Mutations in a nanobody against an actinomycete integration host factor-like protein

The target was the integration host factor-like helix-two turn-helix domain-containing protein from Actinomycetota.

Target sequence: MAVPVLTNEQRIAASAKAVEVRIKRAALRRQLKESQISFNDVLAVAESDDIVSGMRVVTILESLPGIGKVKAATLMETCEIAFSRRMKGLGTTQAQKLRIALNGRAS

Starting nanobody, numbered sequentially along the chain: QLQLVESGGGLVQAGGSMRLSCAASGTISDTSMGWHRQAPGKQRELVAKIILDFTAYDDSVKGRFTISRDNTKNTVYLQMNSLKVEDTAVYYCAAWLRGSDYPDYWGQGTQVTVSS

Folding the sequences together gives this model.
């Protein structure tokens, strides 16, 4: 008798993980919008947290106060970051360019 | 005026475990908290930080150390497992005001010594 690719326990665990991912990412976006967590904080978290490291850079930028889709896309282009880039793929130089561009928006 | 007091340090054998505690004098629910360490002759370095519901770790401690907090006790913990001699340092609790890049408050430190 062939066993399914995933056991029942494995299927339950995968569903629970998917829910955890969605909840954690939603919380992060909300906290960015509300200025409870900074872009620099997200950079540090992404070094250690697989859920956050897998998020798209543009999604993080769009979650910052005052940055909509157009501004986020402009930042990605100016900093030479592919639109599909995820936090785990963000190079040190690109991260520095983003930090400078984001800080330069404040007086 | 947040005051931070560390406890739980001491001597431990390599491969052992130790738990540090940091009691805060006030509410920490909307602050970032963390642990730094300073080995003799070296600069103080971040070990672990807890930012609301998120955590960040230095590469040298990932998988071995776990930061956590209990907001009802205004206390932050550092569980240190699989300790190595190079983990020997004074460990400092730190707190950041919202959005700060550098800690605004420091504890006095607790010595952790890992013997071979």
């Amino acid at each position: 008798m062939a066993v399914p690719v995933l056991t029942n326990e494995q299927r339950i665990a995968a569903s629970a993980k998917a829910v955890e991912v969605r909840i954690k990412r939603a919380a992060l976006r909300r906290q960015l919008k509300e200025s409870q967590i900074s872009f620099n904080d997200v950079l540090a978290v992404a070094e250690s947290d697989d859920i956050v490291s897998g998020m798209r850079v543009v999604t993080i930028l769009e979650s910052l106060p005052g940055i909509g889709k157009v501004k986020a896309a402009t930042l990605m282009e100016t900093c030479e970051i592919a639109f599909s880039r995820r936090m785990k793929g963000l190079g040190t130089t690109q991260a520095q360019k983003l930090r400078i561009a984001l800080n330069g928006r404040a007086s | 005026q947040l005051q931070l007091v560390e406890s739980g340090g001491g001597l431990v054998q390599a491969g052992g475990s130790m738990r540090l505690s940091c009691a805060a004098s006030g509410t920490i629910s909307d602050t970032s908290m963390g642990w730094h360490r300073q080995a003799p002759g070296k600069q103080r370095e971040l070990v672990a930080k807890i930012i609301l519901d998120f955590t960040a770790y230095d590469d040298s401690v990932k998988g071995r150390f776990t930061i956590s907090r209990d907001n009802t006790k205004n206390t932050v913990y550092l569980q240190m497992n699989s300790l190595k001699v190079e983990d020997t340092a004074v460990y400092y609790c730190a707190a950041w005001l919202r959005g700060s890049d550098y800690p605004d408050y420091w504890g006095q430190g607790t010595q952790v010594t890992v013997s071979s």

All structures and effects on binding were computed predictions, not measurements.

1. The K49->R, I51->H, Y57->T variant was set against the starting design, and its predicted binding was far inferior. In the binder's CDR2 loop, K49 had formed a salt bridge with target D41, I51 had rested against target I37 and D41, and Y57 had grazed target S48. The variant could not be placed reliably on the target, and no single mutation could be blamed. The starting design remained the running best.

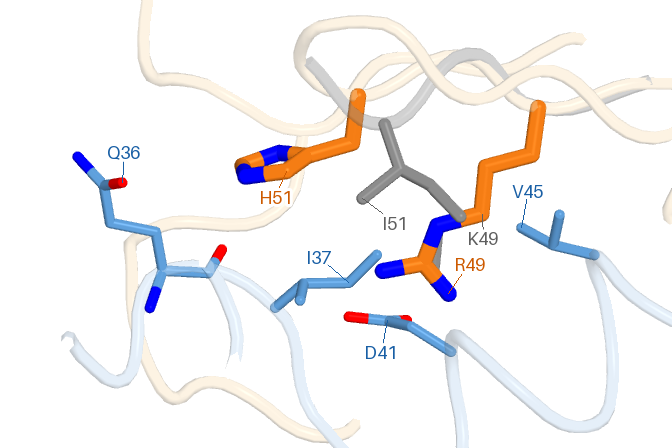
K49->R and I51->H overlaid on the earlier pose near target I37 and D41, with old side chains gray, new ones orange and target residues blue. Here and below, any dashes link polar atoms that lie close in one sampled model; the text goes by what most predictions agree on, which may be fewer bonds.

2. The K49->N, L52->M, A56->L variant's modelled affinity seemed much lower than that of the running best. Binder L52 had lain against target Q31 and Q36, and A56 against target A44, but the variant had no dependable binding position. Neutral asparagine could not keep the salt bridge to target D41, and leucine may have crowded the helix bearing A44, though neither effect was isolated. The mutations were dropped.

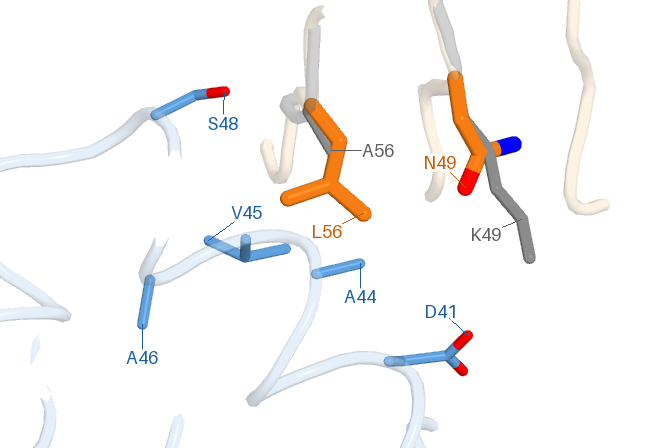
A56->L and K49->N overlaid on the earlier pose, near target D41, A44 and V45.

3. In mutant R98->P, predicted target binding was enhanced. The arginine, in CDR3, had leaned on target loop residues S35 and Q36, which proline only brushed. Elsewhere, binder L52 gained contact with target I37, and binder D101 with target N40. Since proline restricts the backbone, the benefit may have come from loop shape. This variant became the running best.

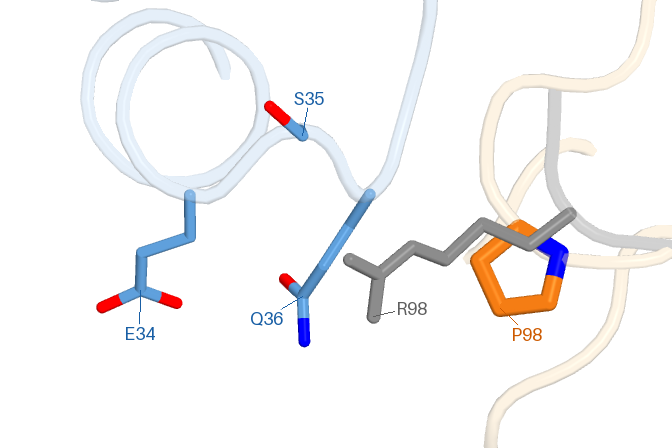
R98->P beside target E34, S35 and Q36.

4. If D53->E and F54->W were made, the binder was expected to bind far better. Glutamate kept this CDR2 position's hydrogen bond to target Q31. Tryptophan retained the phenylalanine's contacts with target K24, L28, V45 and V52, reached I37 and D49 as well, and hydrogen-bonded to Q31. Its larger ring, with an NH donor, plausibly suited this largely hydrophobic patch with a polar rim, although the two mutations were not separated. Both were carried forward, despite the loss of binder L52's contact with target I37 and of backbone hydrogen bonds from binder Y57 and G99 to target S48 and Q36, respectively.

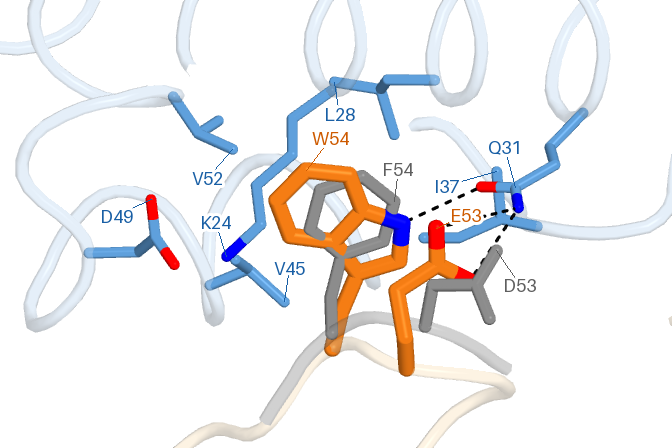
F54->W and D53->E among target K24, L28, Q31, I37, V45, D49 and V52.

5. Given L52->S and E53->L, the binder was predicted to bind much worse. Serine exchanged the leucine's packing against target Q31 and Q36 for a hydrogen bond to Q31, while L53 lost the glutamate's hydrogen bond and made no lasting contact. Binder W54 also lost touch with target I37. A new salt bridge from binder K62 to target E47 evidently did not compensate, and the running best stood.

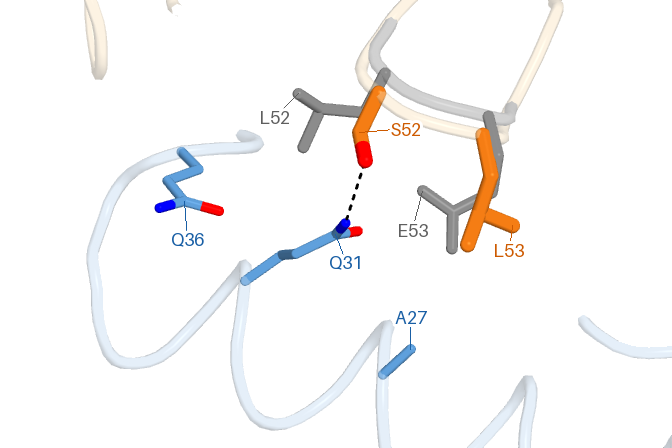
L52->S and E53->L near target A27, Q31 and Q36.

6. The variant with L52->S alone was set against the running best, and its computed binding was far inferior. Serine again hydrogen-bonded to target Q31, but was probably too short to lie against Q31 and reach Q36 as leucine had. This mutation was thus enough for a large loss even with binder E53 intact, and it was discarded.

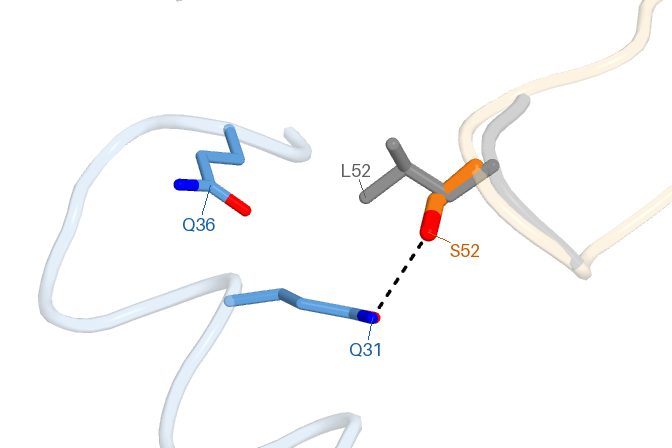
L52->S beside target Q31 and Q36.

7. The predicted affinity of the L52->N, E53->G, D101->S variant appeared far lower than that of the running best. Asparagine replaced the leucine's packing with a hydrogen bond to the backbone of target Q36. Glycine gave up the bond to target Q31, and S101 lost a faint contact with target N40, while binder K62 gained the salt bridge to target E47. A looser hold on Q31 may have contributed, and none of the mutations was kept.

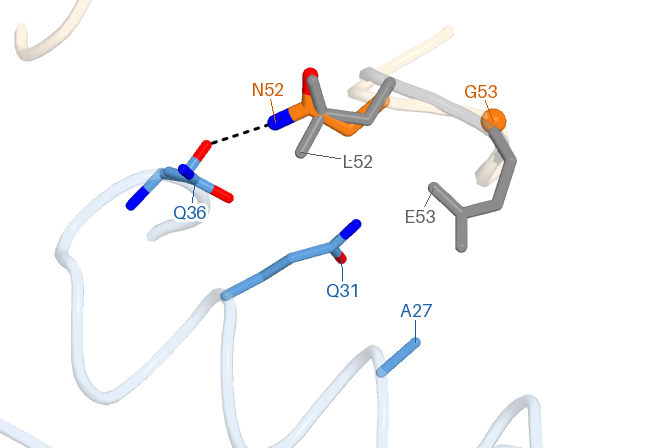
L52->N and E53->G near target A27, Q31 and Q36.

8. In mutant W54->S, A56->Y, D101->L, modelled binding was greatly diminished. No trustworthy complex emerged. Serine removed the ring that had covered the target's hydrophobic patch, tyrosine added bulk where alanine had met target A44 and V45, and leucine replaced a charged group near target N40. Any of these could have mattered, and all were dropped.

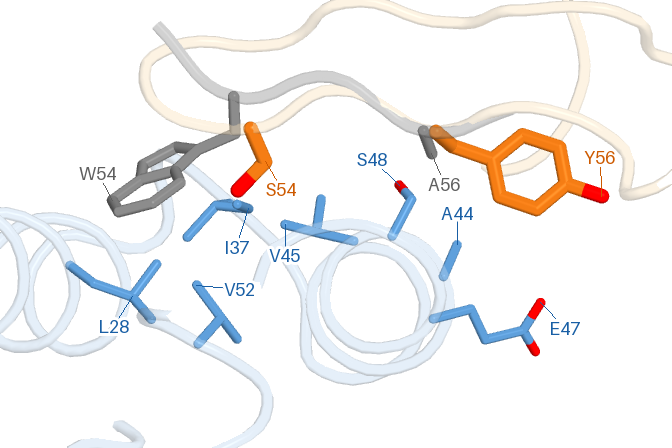
W54->S and A56->Y overlaid on the earlier pose, near target L28, I37, A44, V45 and V52.

9. If D101->H was made, the binder was expected to bind worse. At this CDR3 position, aspartate and histidine both only skimmed target N40, so the contacts did not explain the loss. Aspartate was retained.

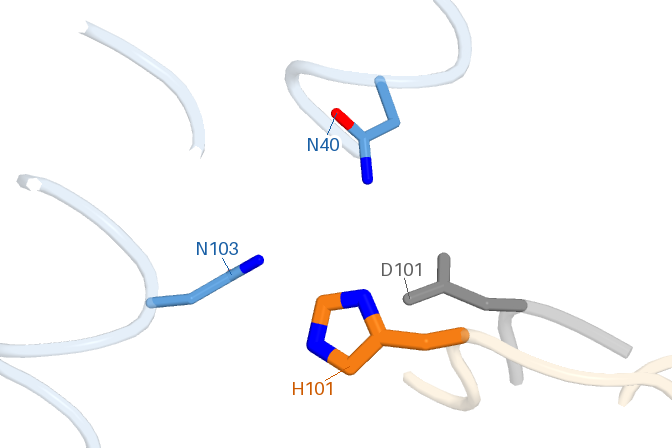
D101->H with target N40 and N103.

10. Given D30->T, T31->Y and W96->Y, the binder was predicted to bind far better. Neither the two CDR1 positions nor position 96 in CDR3 touched the target consistently, before or after. Elsewhere, binder K49 settled against target D41, framework residue K62 formed a salt bridge with target E47, and binder D101 came near the like-charged target D41. The effect was presumably indirect, perhaps through the shape of the binder's loops, and could not be assigned to one mutation. All three entered the running best.

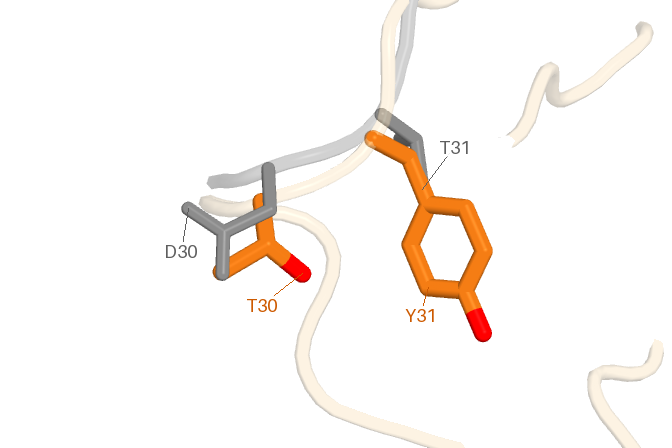
D30->T and T31->Y, with no target residue close enough to be drawn.

11. The L52->N, L97->R variant was set against the running best, and its predicted binding was about the same. Asparagine hydrogen-bonded to both target Q31 and Q36 and still lay against Q31, while binder position 97 made no lasting contact either way. In this background, a polar side chain that engaged both glutamines could apparently stand in for leucine. The running best was unchanged.

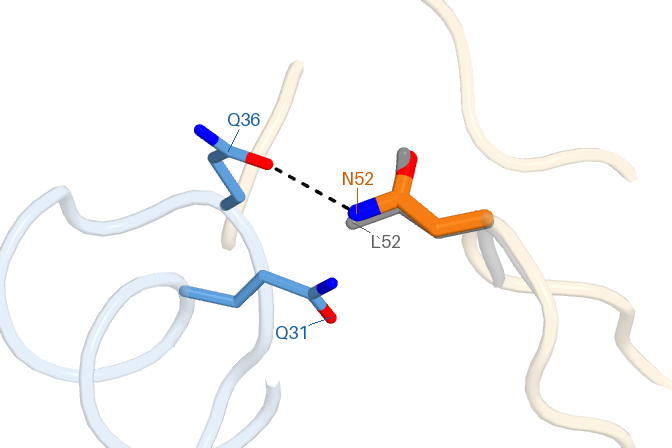
L52->N beside target Q31 and Q36.

12. The K49->G variant's computed affinity seemed far lower than that of the running best. Lysine had both pressed against target D41 and paired with its charge, and with glycine the binder had no reliable placement. This single mutation suggested that the lysine anchored the interface, though added backbone flexibility may also have counted. K49 stayed.

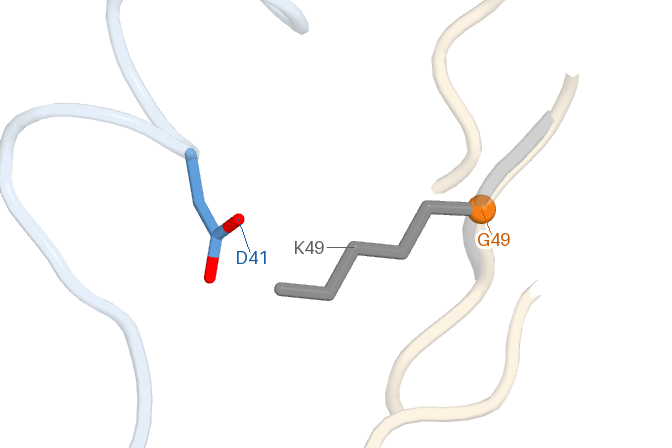
K49->G overlaid on the earlier pose, beside target D41.

13. In mutant A56->F, predicted binding was diminished. Alanine had fitted against target A44 and V45, whereas phenylalanine met only A44. Binder K49 lost its packing against target D41, binder W54 its contact with target I37, and binder K62 its salt bridge. The ring probably wedged the binder away from the target helix, and alanine was kept.

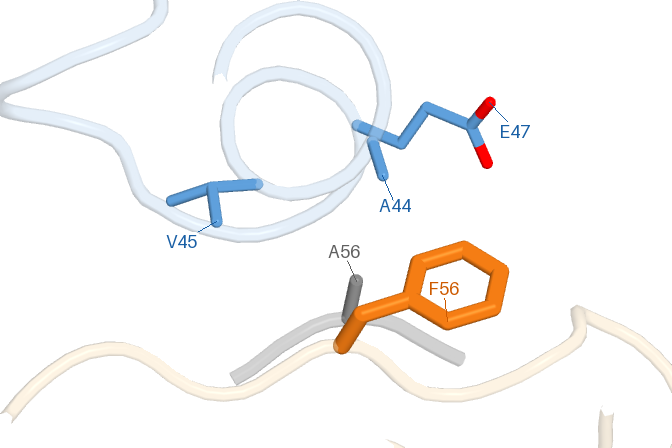
A56->F near target A44, V45 and E47.

14. If Y57->D was made, the binder was expected to bind about equally well. Both residues made only glancing contact with target S48, which may explain why so different a side chain was tolerated. The salt bridge from binder K62 to target E47 disappeared, suggesting that it was dispensable. The mutation was not carried forward.

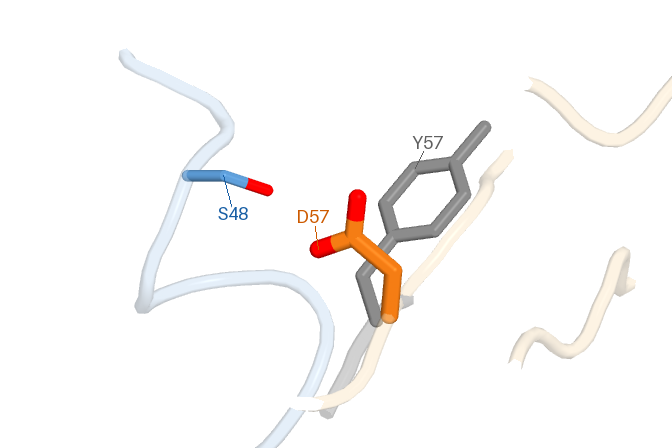
Y57->D beside target S48.

15. Given I51->W, Y57->Q and G99->Y, the binder was predicted to bind far worse. Binder I51 had nestled against target I37 and D41, and G99 had shared a backbone-to-backbone hydrogen bond with target S35. Large rings may have crowded these sites, but the variant's placement was too uncertain to show it. All three mutations were discarded.

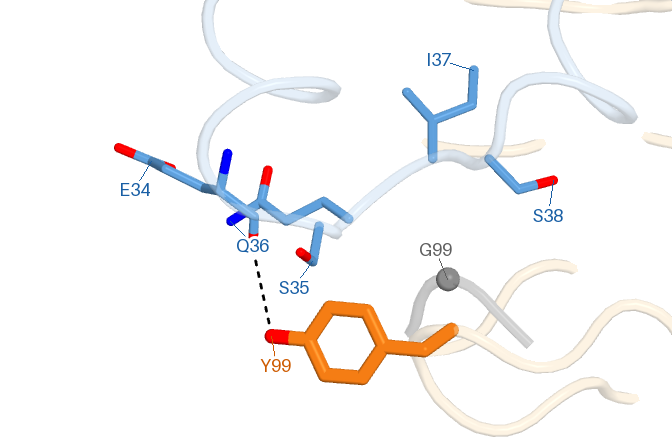
G99->Y alongside target residues E34 to S38.

16. The modelled affinity of the T30->I, L52->D, L97->R variant appeared lower than that of the running best. Binder positions 30 and 97 stayed out of regular contact. Aspartate hydrogen-bonded to target Q31 but, like serine earlier, lost the packing and left target Q36 unengaged. That was a plausible cause, though not an isolated one, and the running best stood.

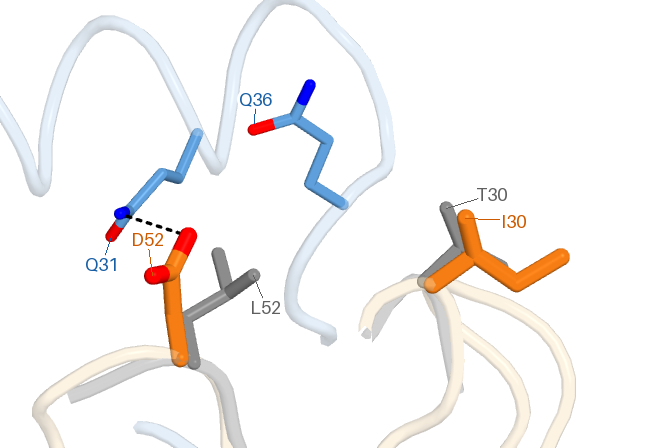
L52->D and T30->I, with target Q31 and Q36.

17. In mutant G99->K, computed binding was diminished. Lysine lay against target S35 but lost the glycine's backbone hydrogen bond to it. Binder K49's packing against target D41 and binder K62's salt bridge also went. Glycine, which was retained, may have allowed a backbone shape that brought CDR3 close to the target loop.

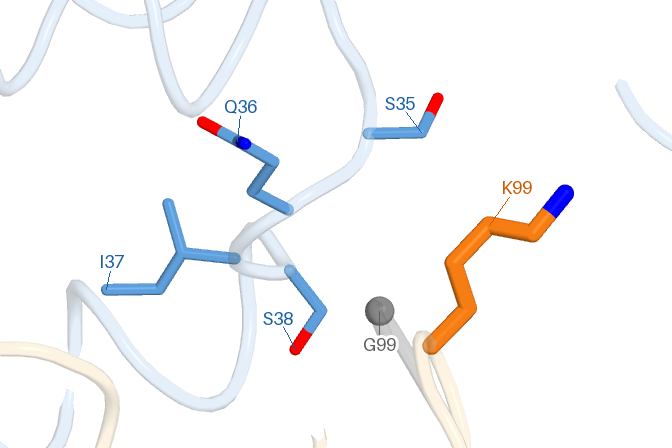
G99->K near target S35, Q36, I37 and S38.

18. If I51->H and D101->M were made, the binder was expected to bind much worse. In the running best, binder D101 hydrogen-bonded to target S38 and N40, a role poorly suited to methionine. Histidine put a polar ring where isoleucine had met target I37 and D41. No convincing complex was obtained, the two effects could not be separated, and neither mutation was kept.

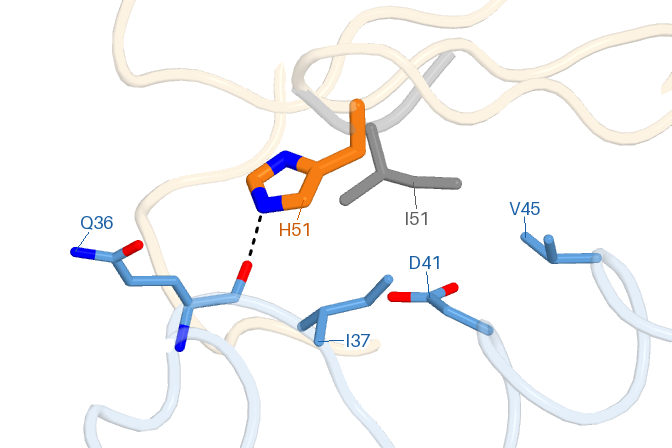
I51->H near target Q36, I37, D41 and V45.

19. The W54->F, D101->S variant was set against the running best, and its predicted binding was far inferior. Its position on the target was unresolved. Phenylalanine lacked the tryptophan's reach and its donor for target Q31, while serine may have been too short to bridge target S38 and N40. Either loss could have contributed, and both mutations were dropped.

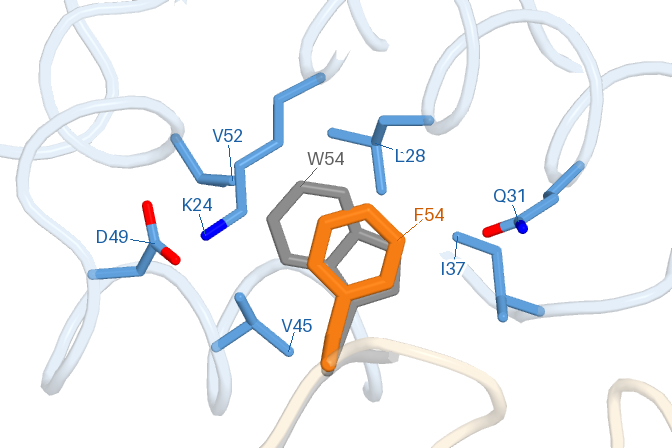
W54->F among target K24, L28, Q31, I37, V45, D49 and V52.

The best design overall was the one from step 10, carrying D30->T, T31->Y, D53->E, F54->W, W96->Y and R98->P. Its interface was modelled with confidence, and its predicted binding was far better than that of the start.

Final sequence: QLQLVESGGGLVQAGGSMRLSCAASGTISTYSMGWHRQAPGKQRELVAKIILEWTAYDDSVKGRFTISRDNTKNTVYLQMNSLKVEDTAVYYCAAYLPGSDYPDYWGQGTQVTVSS

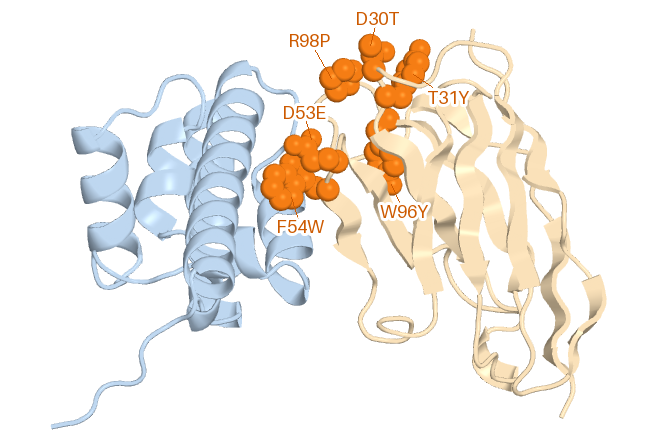
The whole final complex, with the target pale blue, the binder pale orange and the side chains that differ from the start as orange spheres.

For this target, the predictions favored an interface carried mainly by the binder's CDR2. Lysine at 49 paired with target D41, aliphatic isoleucine at 51 met target I37 and D41, and a small alanine at 56 fitted against target A44 and V45. Tryptophan at 54 covered the patch around target L28, I37, V45 and V52 and, together with glutamate at 53, hydrogen-bonded to target Q31. Position 52 did best with a side chain that engaged both target Q31 and Q36, as leucine did and, in one variant, asparagine.

In CDR3, the predictions favored proline at 98, glycine at 99 for a backbone bond to target S35, and aspartate at 101 for hydrogen bonds to target S38 and N40. Binder T30, Y31 and Y96 were favored as a group despite making no lasting contact, and position 57 tolerated aspartate. The predictions argued against removing the lysine at 49 and against serine at 52, phenylalanine at 56, lysine at 99 or histidine at 101. Rings at 51 and smaller residues at 54 also fared poorly, though only ever alongside other mutations.